The target is a tetrapyrrole methylase domain-containing protein from an unclassified Streptomyces.

Target sequence: MSLHTPDTTLVRHIRVVAVDAGAQQVTRAALTQLRAAALVLHPLRPALDVGRLTAGPAESLALPGPDGADAQGACARVLEQILYRVGAVGDVAVLLPGGPPWAGPLVRELQELADRWEISLHIEPGVPAAQPAAR

Starting nanobody sequence: DVQLVESGGGLVQAGGSLRLSCAASGFHLSDYSVYWGRQAPGKGREWVSGIIPYLGMIAYAKSVKGRFTISRDNAKNTLYLQMNNLKPEDTALYYCARGLGSPGQDTYWGQGTQVTVSS

Structure prediction before any mutation:
């Protein structure tokens, strides 16, 4: 029986998971996060084989304009889609290949919103800024 | 044309209650994230409470949790804030807004309704 009231006792989770768009190397930690989520949100990219990264459903995120002329507006719409989905399914991973121009502002805004809305936020750094040199 | 009009503010003694209303036009409250904010003299804007639509979430600032209740009436397209056990530090201009309450978000605001809590 659905009561149409938000379940205030359910802790909702957002997992931001970065992957290297060029190398297709995905850490074990990143796979664990992607496979734990009830839903994976991802950009539509030809080189990104989302089906290999998830254990469950995935949806693409819509990004207006590649040139960043509407970067703040694009961030706002993506944030709404993320929050609507985590509200509905409880546990969402957001897959970020590389560093698209909006990714830094998106992560900063998610941190503020997660604190405000009492959402558990996990940021899984992707590849490789500190790791590949040590191997 | 998006419009938000607040009402229900006033002067109230500490420990008292008020209910604020925010009548929305130009959009349906059921389709958008909406929130109450407030601005006290000499302070910046403070997010107070918000609703994300559909099966979404309700949240409260720590300073008002347990004392304030946000609700909406979709048939009247009206957002409410029930404020109980009011304290002098709740004195502020209260406004409703469409958006997530994040800096740099594209949001619409009402002009606000004054709440003054005397000791």
């Amino acid at each position: 029986m659905s009561l149409h009231t938000p379940d205030t006792t359910l802790v909702r989770h957002i997992r931001v998971v970065a992957v290297d768009a060029g190398a297709q190397q995905v850490t074990r930690a990143a796979l664990t996060q992607l496979r734990a989520a009830a839903l994976v949100l991802h950009p539509l990219r030809p080189a990104l084989d989302v089906g290999r990264l998830t254990a469950g459903p995935a949806e693409s995120l819509a990004l207006p304009g590649p040139d960043g002329a509407d970067a703040q507006g694009a961030c706002a719409r993506v944030l709404e889609q993320i929050l609507y989905r985590v509200g509905a399914v409880g546990d969402v991973a957001v897959l970020l290949p590389g560093g698209p121009p909006w990714a830094g502002p998106l992560v900063r805004e998610l941190q503020e919103l997660a604190d405000r809305w009492e959402i558990s936020l996990h940021i899984e750094p992707g590849v490789p800024a500190a790791q590949p040199a040590a191997r | 044309d998006v419009q938000l009009v607040e009402s229900g503010g006033g002067l109230v003694q500490a420990g008292g209650s008020l209910r604020l209303s925010c009548a929305a036009s130009g959009f349906h409250l059921s389709d958008y994230s909406v929130y109450w904010g407030r601005q006290a003299p000499g302070k910046g804007r403070e997010w107070v409470s918000g609703i994300i639509p559909y099966l979404g979430m309700i949240a409260y600032a720590k300073s008002v949790k347990g004392r304030f209740t946000i609700s909406r009436d979709n048939a009247k397209n009206t957002l409410y804030l029930q404020m109980n056990n009011l304290k002098p530090e709740d004195t502020a201009l209260y406004y409703c807004a469409r958006g997530l309450g994040s800096p740099g978000q594209d949001t619409y605001w009402g002009q606000g309704t004054q709440v003054t809590v005397s000791s």

All structures and binding outcomes here are predictions from modeled complexes, not measurements.

## Variant 1

The binder takes Y32->R + I58->L + G104->K; predicted binding is roughly preserved. In CDR1, Y32 only grazes target Y84, whereas arginine forms a salt bridge with target E80. Binder L100, however, loses a backbone hydrogen bond to target R116, so gains and losses may cancel. The starting design remains the template, the best design so far, on which the next variant is built.

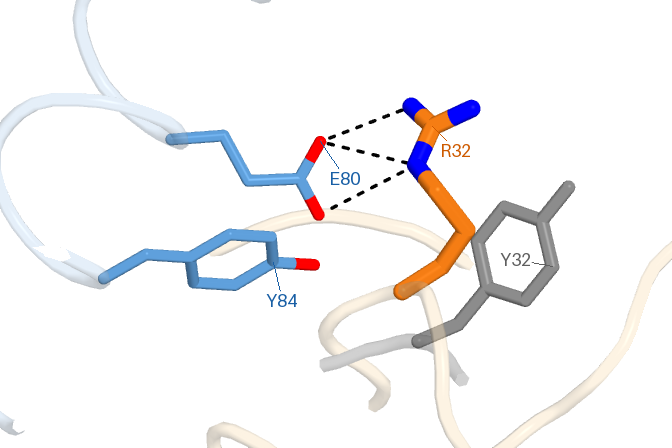
Binder Y32->R, with the old side chain gray, the new one orange, and target E80 and Y84 blue. Here and below, any dashes link polar atoms that lie close in one sampled model; the text follows the consensus of the predictions, so the two can differ.

## Variant 2

L55->N + A59->Y on the binder sends predicted binding far down, and the template stays. In CDR2, L55 skims target R12 and G87, and A59 rests against target W117. The variant has no reliable pose to inspect, though tyrosine may be too large for the alanine's space.

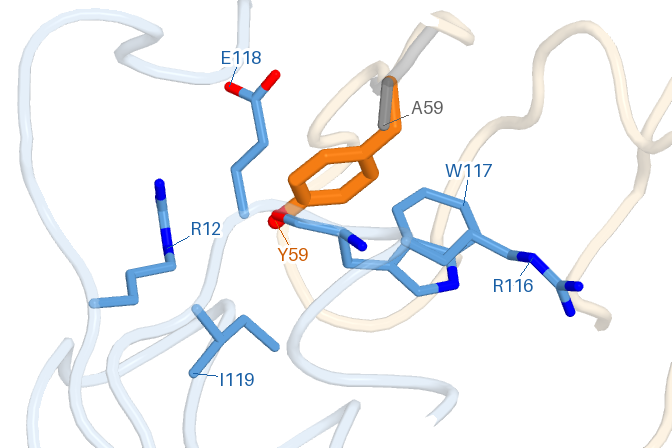
Binder A59->Y, overlaid on the template's pose, near target R116, W117 and E118.

## Variant 3

A59->S + L100->V likely leaves complex formation about the same, and neither is kept. Serine retains the contact with target W117 and hydrogen-bonds to the backbone of target R116. In CDR3, the shorter valine holds target L83 and L113 but gives up L79, E80 and the backbone bond to R116. The effects may offset each other.

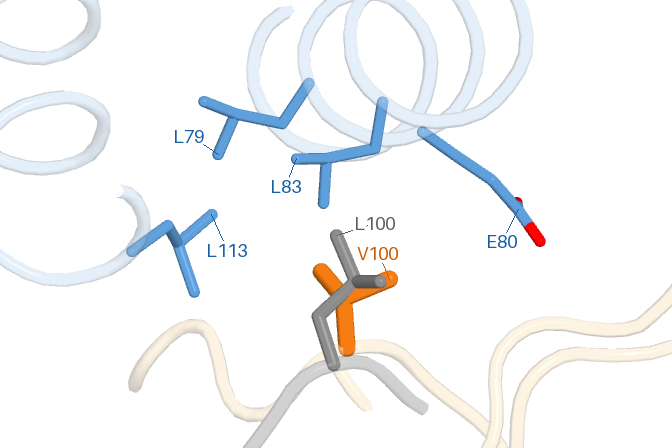
Binder L100->V with target L79, E80, L83 and L113.

## Variant 4

The I52->M + D106->Y variant is predicted to bind more tightly and becomes the template. Methionine in CDR2 meets the same target residues as isoleucine, L83, Y84 and W117, while binder position 106 makes no lasting contact before or after. A flexible, unbranched chain may fit this hydrophobic patch better, but the contacts do not establish which replacement helps.

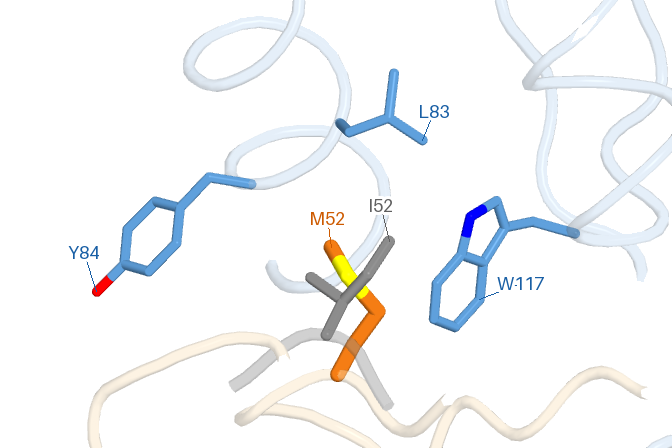
Binder I52->M with target L83, Y84 and W117.

## Variant 5

The binder takes Y54->W + A59->M; predicted binding is greatly diminished, and both are dropped. In the template, Y54 lies against target Y84 and A88, and A59 against target W117. Both replacements add bulk, so crowding is plausible, although no dependable pose emerges to confirm it.

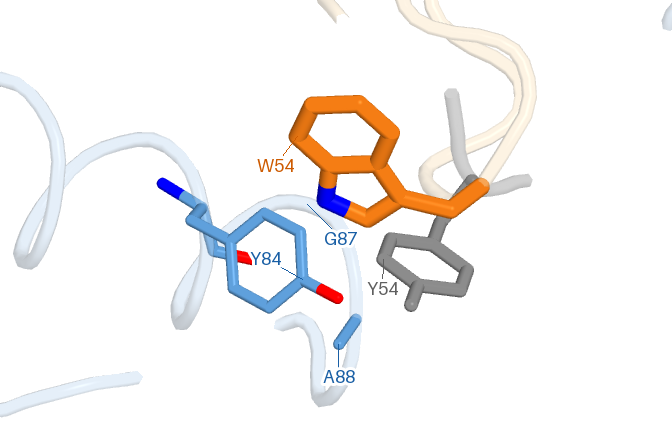
Binder Y54->W, overlaid on the template's pose, near target Y84, G87 and A88.

## Variant 6

With M57->L + P103->R on the binder, computed binding falls far below the template's, so neither is kept. Binder M57 had nestled against target R12, W117 and I119, and binder P103 against target E109. Arginine near a glutamate looks attractive on paper, yet this variant cannot be placed with confidence.

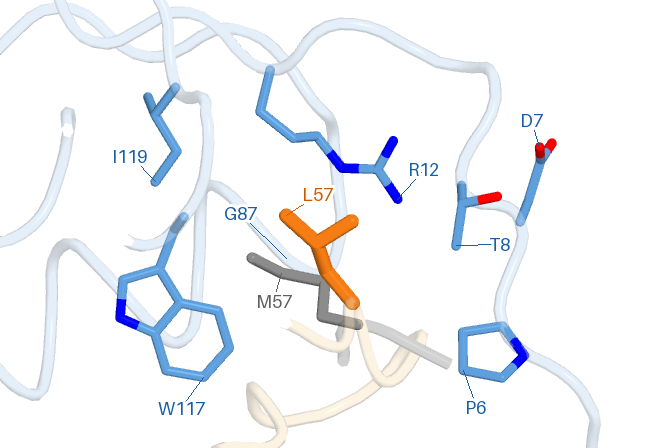
Binder M57->L with target R12, G87, W117 and I119.

## Variant 7

I51->Y + Y54->Q + G56->M likely disfavors complex formation strongly, and the template stands. Binder I51 and G56 had little contact to lose, while glutamine removes the ring that covered target Y84 and A88. Losing glycine may also restrict the shape of CDR2, but with the pose uncertain, the cause stays open.

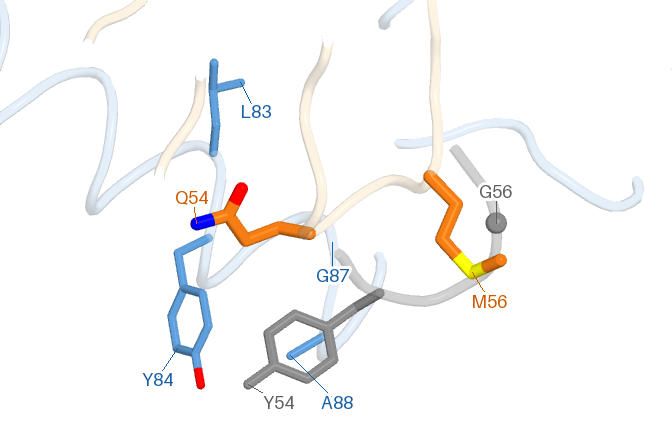
Binder Y54->Q + G56->M with target L83, Y84, G87 and A88.

## Variant 8

The M57->L + L100->V + G101->S variant is predicted to bind far less tightly and is discarded. In the template, binder L100 and G101 both make backbone hydrogen bonds to target R116; the variant finds no convincing pose. Valine was tolerated in variant 3, which casts more suspicion on the other two replacements.

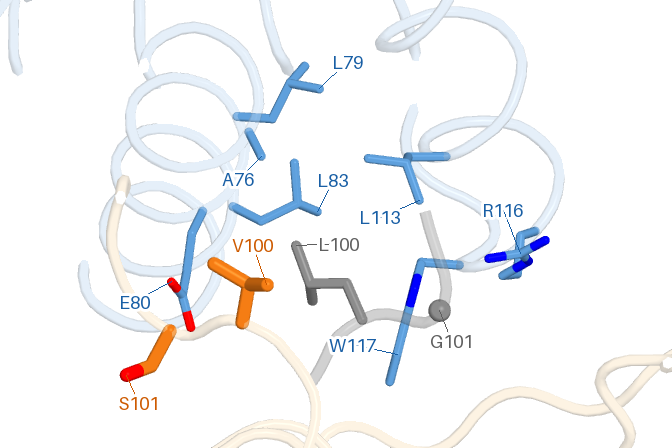
Binder L100->V + G101->S, overlaid on the template's pose, near target L83, L113 and R116.

## Variant 9

The binder takes Y32->H + Q105->S; predicted binding is enhanced, and this becomes the template. Neither old residue touched the target steadily. Now H32 brushes target Y84 and S105 brushes target A76 and E80, while binder M57 loses target I119. Such light contacts do not readily explain the gain.

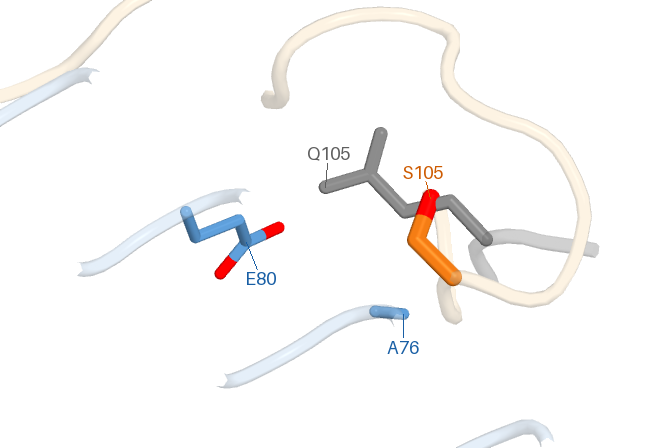
Binder Q105->S with target A76 and E80.

## Variant 10

M52->T + P103->R on the binder drives predicted binding sharply down, and the template stays. Threonine keeps target L83 and W117 but no longer reaches Y84, which binder S33 also releases. Arginine only skims target E109 and E112, forming no salt bridge. A loosened hold on target Y84 is a plausible cause, though either replacement could contribute.

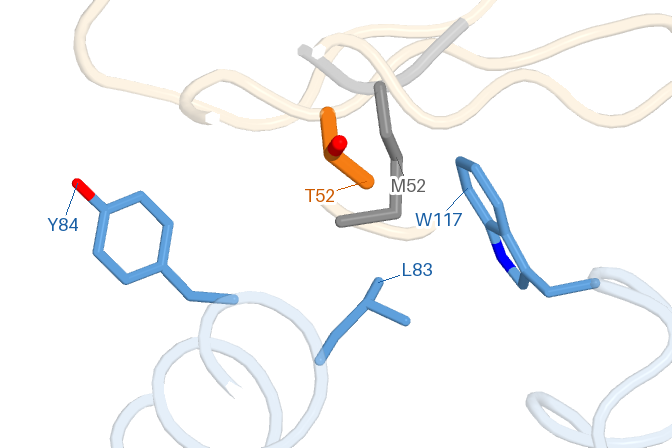
Binder M52->T with target L83, Y84 and W117.

## Variant 11

M57->L + G101->S likely hinders complex formation severely and is not kept. Binder M57 had leaned on target R12 and W117, with binder G101 just touching target R116. The pose is again unresolved, now without valine at binder position 100. Leucine's branching or the loss of glycine's flexibility could be responsible.

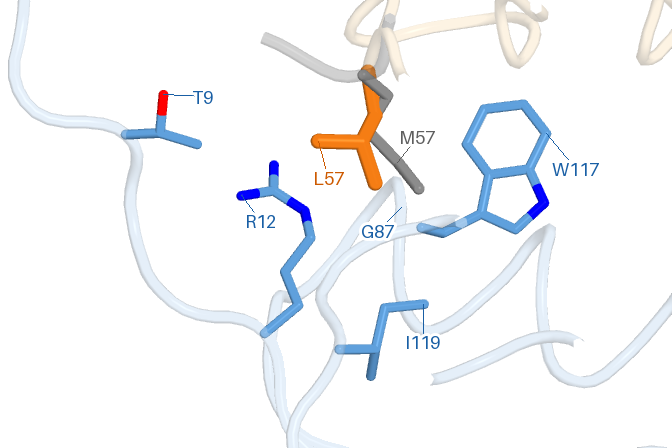
Binder M57->L with target T9, R12, W117 and I119.

## Variant 12

The M57->K + P103->H variant is expected to bind far less tightly than the template and is set aside. No trustworthy pose shows what becomes of the proline's contact with target E109. Lysine would put a positive charge where neutral methionine lay beside target R12, so repulsion is a reasonable guess.

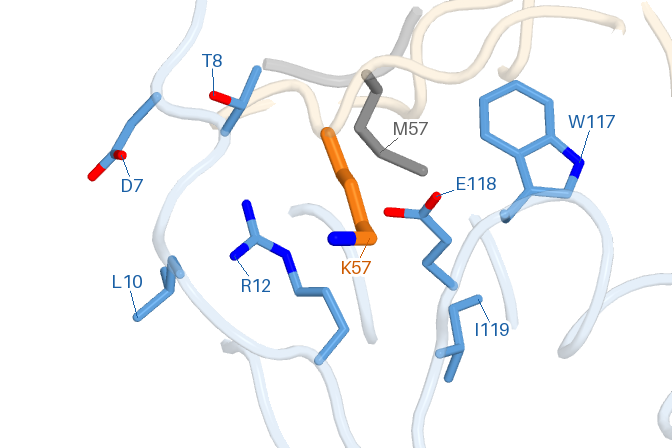
Binder M57->K with target R12, W117, E118 and I119.

## Variant 13

The binder takes Y54->F + M57->Y + L100->V; modeled binding is greatly diminished, and the template holds. Phenylalanine lacks tyrosine's hydroxyl, and the hydrogen bond to the backbone of target Y84 disappears. The pose shifts: binder Y57 trades target W117 for G87, and binder S33 and M52 leave target Y84. Valine's broader packing, now including target L79 and L113, apparently cannot compensate.

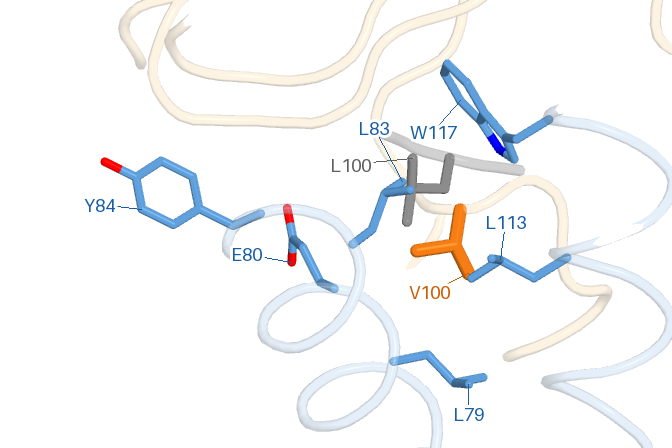
Binder L100->V with target L79, E80, L83 and L113.

## Variant 14

With I58->T + S102->M + S105->T on the binder, predicted binding rises far above the template's, and all three are carried forward. Each old residue made only glancing contact. Now T58 forms a backbone hydrogen bond with target R12, M102 lies across target E109, E112 and L113, and T105 sits against target A76. Methionine's long nonpolar chain plausibly suits the leucine and the glutamates' carbon stems.

The pose also shifts, so binder H32 hydrogen-bonds to target Y84 while binder M52 moves from target Y84 to G87. The credit belongs to the combination.

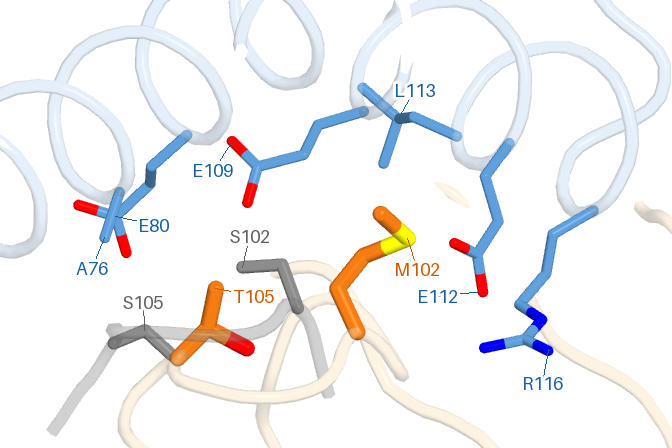
Binder S102->M + S105->T with target A76, E109, E112 and L113.

## Variant 15

Y54->P + L100->V likely disfavors complex formation relative to the new template, and both are dropped. Proline keeps target Y84 and A88 but loses G87, while valine exchanges target L79 for L83 and L113. Binder H32 and S33 lose their hydrogen bonds to target Y84, and binder L55 its backbone bond to target G87. Proline's constrained backbone may disturb this network.

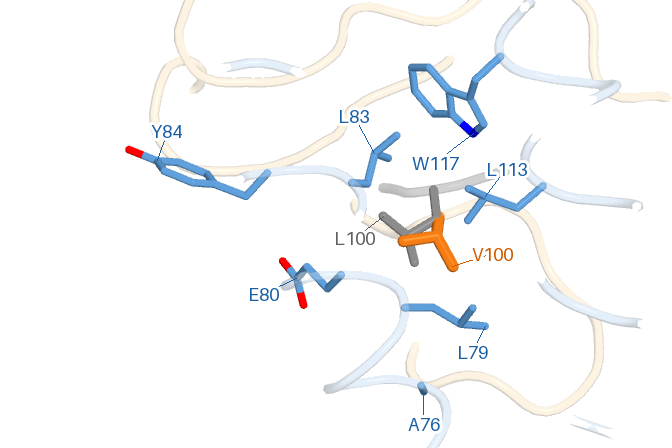
Binder L100->V with target L79, E80, L83, L113 and W117.

## Variant 16

The V34->T + L100->V + M102->P variant is predicted to bind far less tightly and is discarded. T34 loses a faint contact with target W117, V100 loses the backbone bond to it, and proline keeps none of methionine's packing on target E109, E112 and L113. The pose shifts and hydrogen bonds to target Y84 break, suggesting damage across both CDR1 and CDR3.

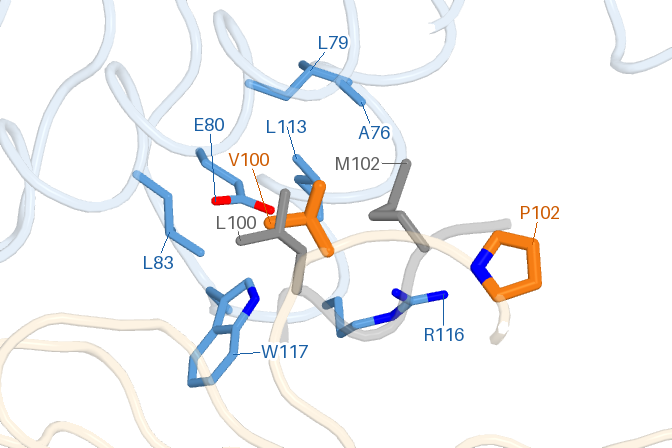
Binder L100->V + M102->P with target L79, E80, L113 and W117.

## Variant 17

The binder takes H32->F + L55->I; predicted binding is sharply diminished, and the template stays. Phenylalanine cannot supply histidine's hydrogen bond to target Y84. Isoleucine only grazes target R12 and G87, whereas leucine lay against G87 and A88 with a backbone bond to G87. The pose shifts too, so even replacements of similar shape may unsettle the interface.

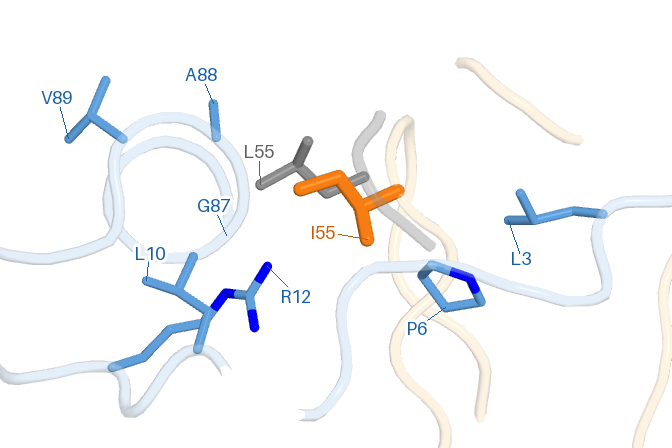
Binder L55->I with target R12, G87 and A88.

## What the target wants

The best design is variant 14, predicted to bind far better than the start. It carries Y32->H + I52->M + I58->T + S102->M + Q105->T + D106->Y.

Final sequence: DVQLVESGGGLVQAGGSLRLSCAASGFHLSDHSVYWGRQAPGKGREWVSGIMPYLGMTAYAKSVKGRFTISRDNAKNTLYLQMNNLKPEDTALYYCARGLGMPGTYTYWGQGTQVTVSS

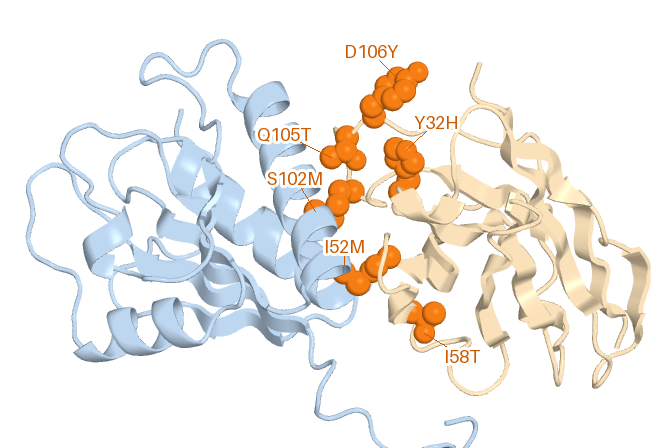
The final complex, with the target pale blue, the binder pale orange, and side chains that differ from the start as orange spheres.

The predictions favor a binder that covers target L83 to A88 and W117 with nonpolar packing, supported by hydrogen bonds. In CDR1, that means a hydrogen-bonding ring such as H32 facing target Y84. In CDR2, they favor flexible methionines at 52 and 57, tyrosine at 54, leucine at 55 and a small residue at 59. In CDR3, they favor L100 and G101 bonding through the backbone to target W117 and R116, and a long nonpolar chain at 102, which arrived together with threonines at 58 and 105. Framework W47 against target R116 and W117, and the salt bridge from binder K65 to target E118, complete the interface, though neither binder residue was varied.

The predictions argue against bulk at binder position 59, replacing binder Y54, M57, G101 or P103, and giving up hydrogen bonds to target Y84. Because every variant combines replacements, these preferences are inferences from recurring patterns.